# Designing a minibinder against a DUF5110 domain-containing protein

The target is a DUF5110 domain-containing protein from uncultured Duncaniella sp.

Target sequence: SPETTYHEGDTISYAAPLETLPLFVRAGSFIPTADYPMDNTGDYRTDRYTINYYPAEGESSYTLYEDNPGSTSSLSDKEYRLVTFTGETTPSSINIKIKATGSYPESKKTKKLSFVIHRTGFTPTSVTVDDRKIRNYKYDPTEKTLRFEITLDNDKETPSEIRVQ

Starting binder: SRLRAAAAQFLQEFGDLQSIHFPSETDAELIAHAVVRRRPDDPAYEVQLRFLLRDGRPVEIQVKILRLDR

All the structures and binding effects here are computed predictions, not experimental measurements.

## Design 1: Arg4Thr, His21Met, Arg57His

This design is predicted to bind more weakly than the starting binder, which remains the template. In the template, binder Arg4 touches target Tyr65, His21 meets target Asp77, and Arg57 forms a salt bridge with target Asp39. The variant cannot be placed reliably. Removing positive charge from an acidic surface may hurt, but no replacement is isolated.

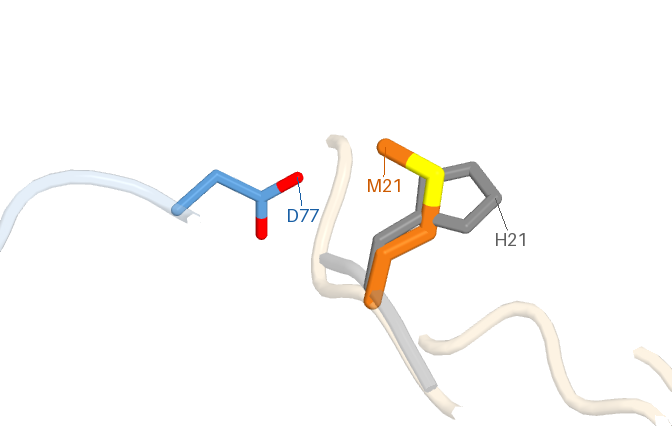
His21Met overlaid on the template's pose near target Asp77, with the old side chain gray, the new one orange and target residues blue. Throughout, dashed lines are the polar contacts of just the one model drawn; the text goes by what most predictions agree on, which may be fewer bonds.

## Design 2: Phe10Asn, Arg38Met, Val59Asp, Leu68Glu

These replacements come out far behind in the prediction, with no dependable binding geometry. Asn10 gives up a ring that lies against target Tyr14 and Leu21, and Met38 cannot reproduce arginine's hydrogen bonds to the target's N-terminal backbone. Asp59 and Glu68 add charge to the binder strand that pairs with the target. Any of them could contribute.

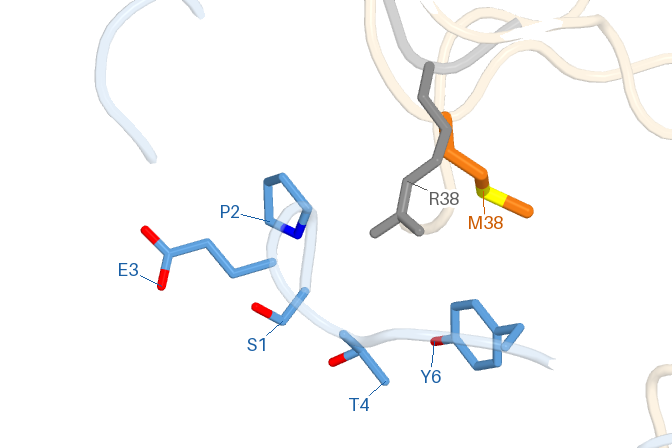
Arg38Met overlaid on the template's pose, with target Ser1, Pro2, Thr4 and Tyr6.

## Design 3: Glu13Gly

Predicted binding is essentially unchanged, so the template stays. Glycine gives up the first helix's contact with target Phe24 and its salt bridge to target Arg26, which suggests both are dispensable.

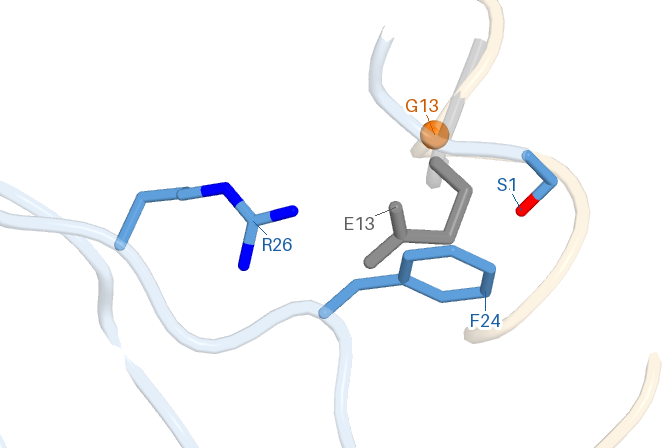
Glu13Gly with target Phe24 and Arg26.

## Design 4: Ala8Arg

With arginine here, the binder is predicted to bind more weakly and finds no clear placement. Ala8 sits on the first helix against target Tyr65, probably with too little room for a long, charged side chain.

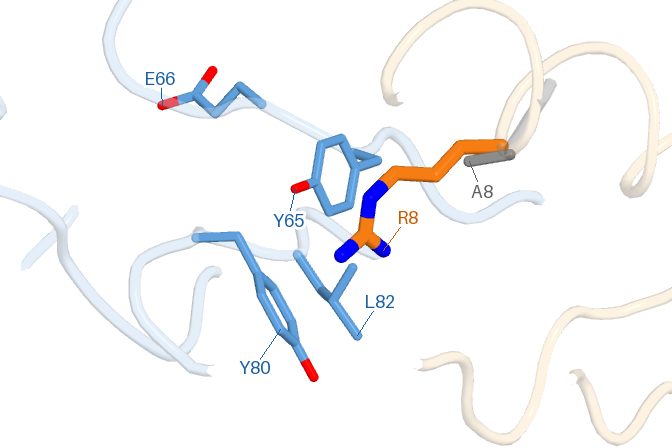
Ala8Arg overlaid on the template's pose, with target Tyr65, Tyr80 and Leu82.

## Design 5: Glu25Tyr

The prediction comes out about level, and the replacement is not kept. Glu25, on the binder's first strand, only grazes target Ser74, whereas tyrosine hydrogen-bonds to target Asn40. Lost contacts elsewhere, including binder Phe51 with target Met38, may offset the gain.

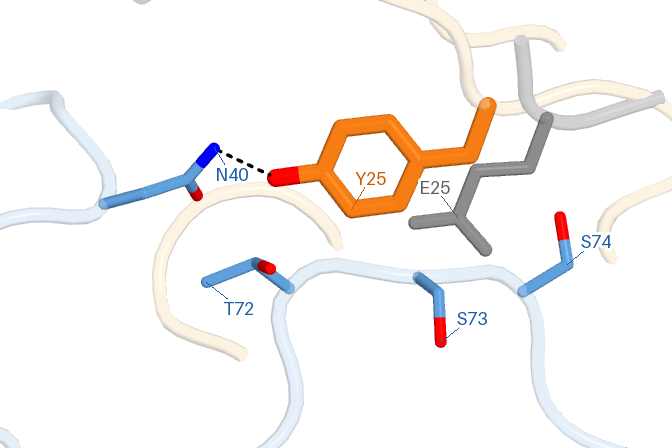
Glu25Tyr with target Asn40 and Ser74.

## Design 6: Gln12Asn

Asparagine is predicted to bind more tightly, and this becomes the template. The shorter amide keeps glutamine's contact with target Tyr62 and its hydrogen bond to the backbone of target Thr63. Farther along the helix, binder Ser1, Arg2 and Ala6 gain contacts with target Asn68, Asn40 and Met38, respectively, while the Glu13 salt bridge drops out. The shorter reach may let the helix settle better.

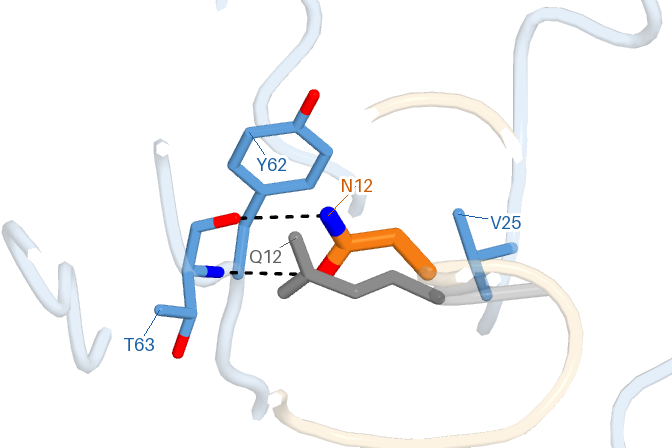
Gln12Asn with target Tyr62 and Thr63.

## Design 7: Phe10Tyr, Ser19Glu, Lys64His, Leu68Thr

Together these come out ahead in the prediction and are all carried forward. Tyr10 preserves the aromatic contact with target Tyr14, Glu19 remains peripheral, and Thr68 meets target Glu8 where leucine met His7. His64 rests against target Thr11 and hydrogen-bonds to it, where lysine hardly reached. That is a plausible source of the gain, though it is not tested alone.

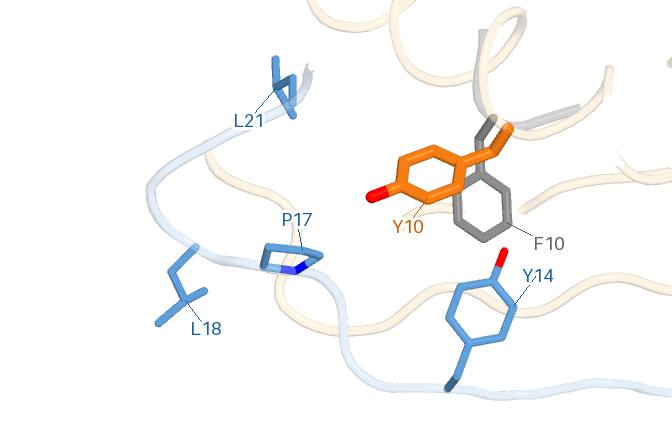
Phe10Tyr with target Tyr14, Pro17, Leu18 and Leu21.

## Design 8: Phe14Gln, Asp16His, Ile61Val

Much weaker binding is predicted, and the complex has no trustworthy arrangement. In the template, binder Phe14 covers target Tyr6 and Ile12, Asp16 hydrogen-bonds to target Ser61, and Ile61 lies against target Tyr14 and Ala16. The replacements shrink the hydrophobic surface and remove a carboxylate, and either could matter.

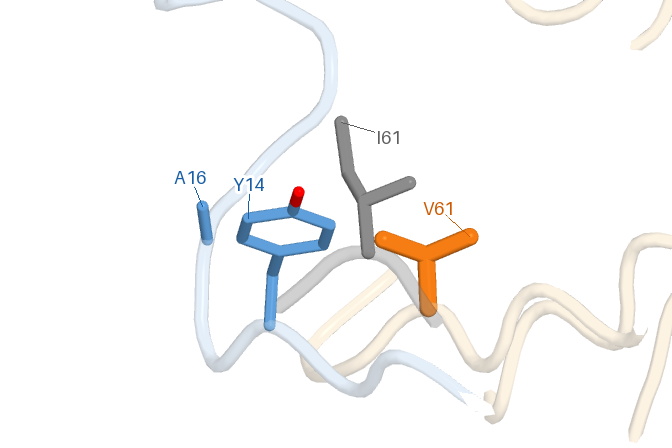
Ile61Val with target Tyr14 and Ala16.

## Design 9: Ala5Arg

This replacement makes no real difference in the prediction and is set aside. Arginine retains alanine's contact with target Tyr44 and adds hydrogen bonds to target Tyr49 and the Tyr65 backbone. There is evidently more room here than at position 8, but the cost of ordering a flexible side chain may cancel the new bonds.

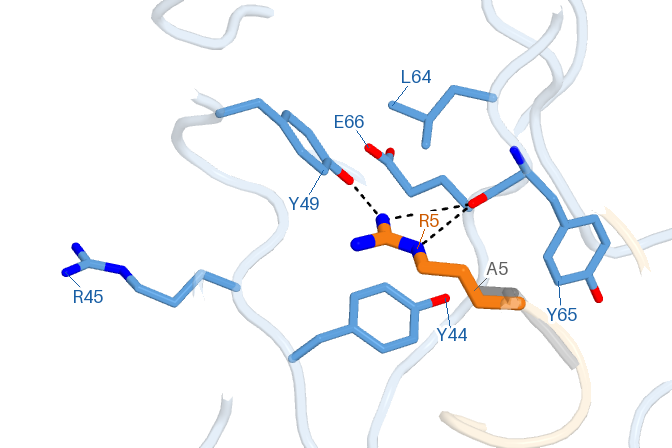
Ala5Arg with target Tyr44, Tyr49 and Tyr65.

## Design 10: Pro23Glu, Thr68Ile, Asp69Leu

The binder is predicted to bind more tightly with these replacements, so they enter the template. Ile68 stays against target Glu8 and adds a hydrogen bond through its own backbone, perhaps because isoleucine favors an extended strand. Positions 23 and 69 make no persistent target contact before or after. Elsewhere, binder Gln9 gains a hydrogen bond to target Tyr62, and Leu17 reaches target Tyr65. The credit cannot be divided.

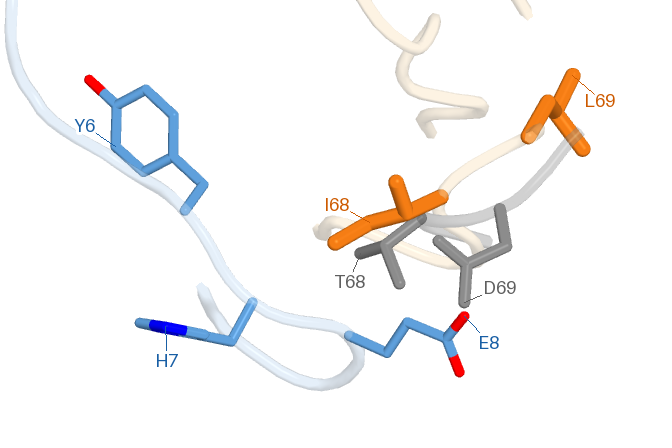
Thr68Ile and Asp69Leu with target Tyr6, His7 and Glu8.

## Design 11: Arg2Lys, Gln9Lys, Glu25Asp, His64Phe

This combination falls behind the template in the prediction. Lys2 still bonds to the target backbone but loses arginine's contact with target Pro37. Lys9 gives up the hydrogen bond to target Tyr62, and Phe64 touches target Thr11 without histidine's bonds to it and to the Asp10 backbone. Asp25 stays clear of the target. The thinner polar network is a likely explanation.

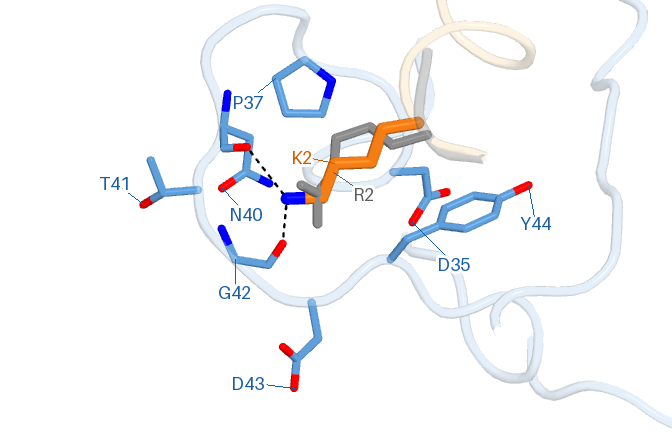
Arg2Lys with target Pro37, Asn40, Gly42 and Tyr44.

## Design 12: Asn12Ile, Ile20His, Arg57Tyr, Pro58Trp

The prediction puts this design far behind, without a settled binding mode. Ile12 lacks the amide that bonds to the target Thr63 backbone, and His20 brings polarity where isoleucine lies against target Tyr65 and Tyr80. Tyr57 removes a positive charge beside target Asp39, while Trp58 may crowd target Met38. Their separate effects are unknown.

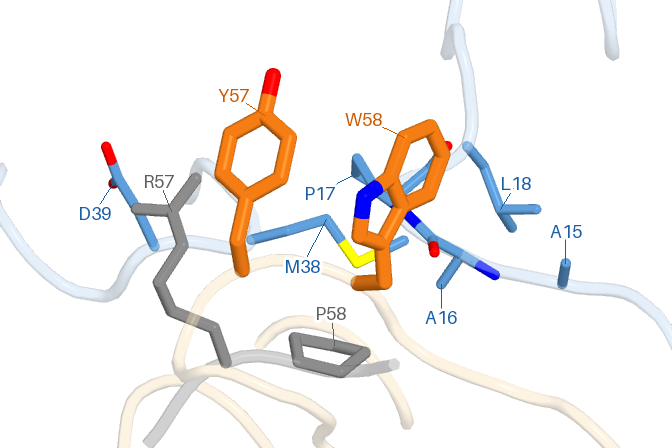
Arg57Tyr and Pro58Trp overlaid on the template's pose, with target Met38 and Asp39.

## Design 13: Gln9Glu, Asn12Leu, Ile20Val, Phe22Met

These are predicted to bind much more weakly, and the placement is uncertain. Glu9 and Leu12 remove the binder's amides beside target Tyr62 and Thr63. Val20 and Met22 offer a smaller side chain and a more flexible one against target Tyr65. The combined disturbance to this aromatic patch may be responsible.

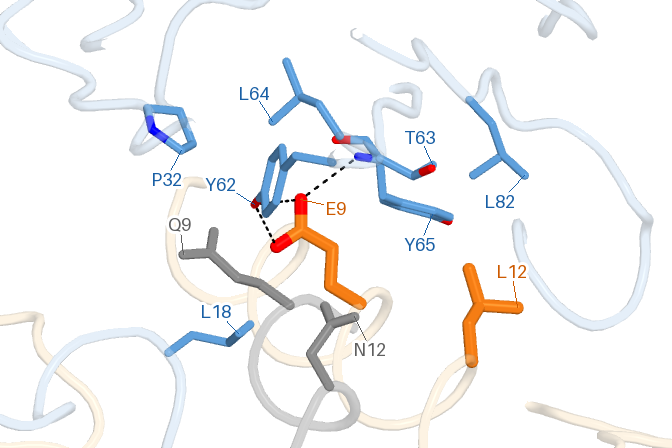
Gln9Glu and Asn12Leu with target Tyr62, Thr63 and Tyr65.

## Design 14: Arg38Gln

On its own, this loop replacement comes out far behind in the prediction. Arginine hydrogen-bonds to the backbone of target Ser1, Pro2 and Thr4, but glutamine keeps only the Thr4 bond. Binder Leu17 also loses target Tyr65. Arginine's reach and multiple donors appear important for holding the target's N-terminus, which also fits the result for the Arg38Met design.

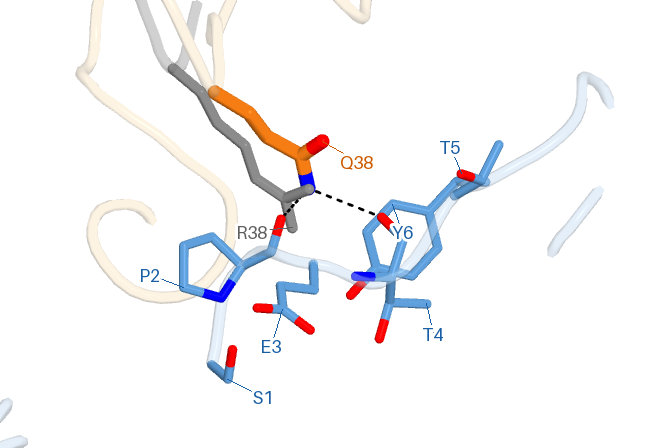
Arg38Gln with target Ser1, Pro2 and Thr4.

## Design 15: Arg2Phe, Tyr10His, Asn12Leu, Pro58Leu

Predicted binding is far weaker, and no reliable complex emerges. Phe2 and Leu12 cannot make the template's side-chain hydrogen bonds around target Asn40 and Thr63. His10 offers target Tyr14 a smaller ring, and Leu58 replaces a rigid proline beside target Met38. Every design with a hydrophobic residue at position 12 fares badly, though always alongside other replacements.

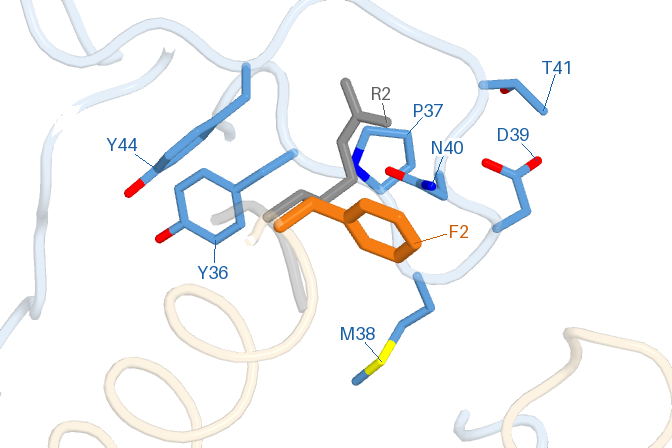
Arg2Phe overlaid on the template's pose, with target Pro37, Asn40 and Tyr44.

## Design 16: Asp16His

Histidine alone is predicted to bind much more weakly, so the template stands. In the template, Asp16 hydrogen-bonds to target Ser61, Thr63 and the Tyr62 backbone. Histidine holds only Ser61, and binder Leu17 again loses target Tyr65. A compact carboxylate seems to suit this cluster of donors, and losing it may also explain much of Design 8.

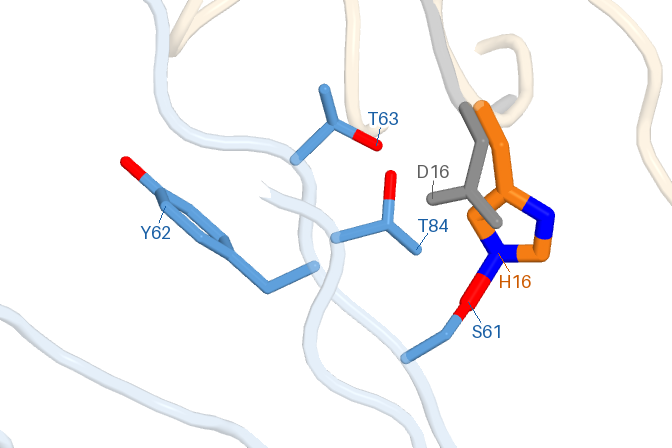
Asp16His with target Ser61, Tyr62 and Thr63.

## What the predictions favor

Design 10 is the best overall and comes out far ahead of the starting binder in the prediction. It carries Phe10Tyr, Gln12Asn, Ser19Glu, Pro23Glu, Lys64His, Leu68Ile and Asp69Leu.

Final binder: SRLRAAAAQYLNEFGDLQEIHFESETDAELIAHAVVRRRPDDPAYEVQLRFLLRDGRPVEIQVHILRILR

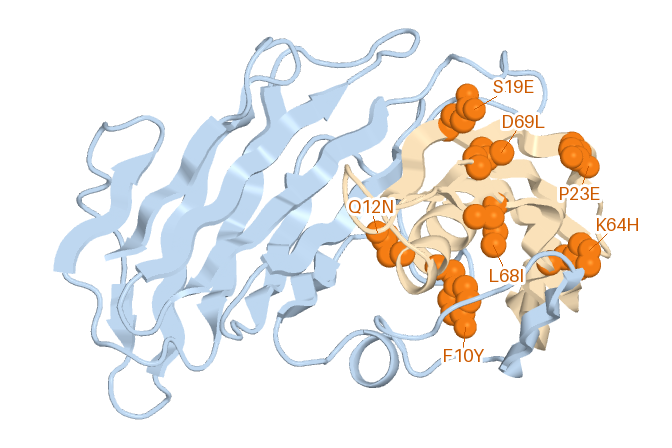
The final complex, with the target pale blue, the binder pale orange and side chains that differ from the start as orange spheres.

Single replacements give the firmest guidance. The predictions favor binder Arg38 at the target's N-terminus, Asp16 at target Ser61 and Thr63, the short amide of Asn12 beside target Tyr62, and a small Ala8 against target Tyr65. Positions 5, 13 and 25 tolerate the changes tried, but extra contacts at 5 and 25 bring no predicted gain.

The modelled interface also rests on backbone pairing between binder residues 59 to 65 and the target stretch from Gly9 to Ala16. Grouped replacements suggest, less firmly, keeping aromatics at binder positions 10 and 14, hydrophobic Ile20 and Phe22 against target Tyr65, and hydrogen-bonding side chains at 2, 9 and 64. The predictions argue against crowding position 8, shortening Arg38, or trading well-placed polar groups for bulk.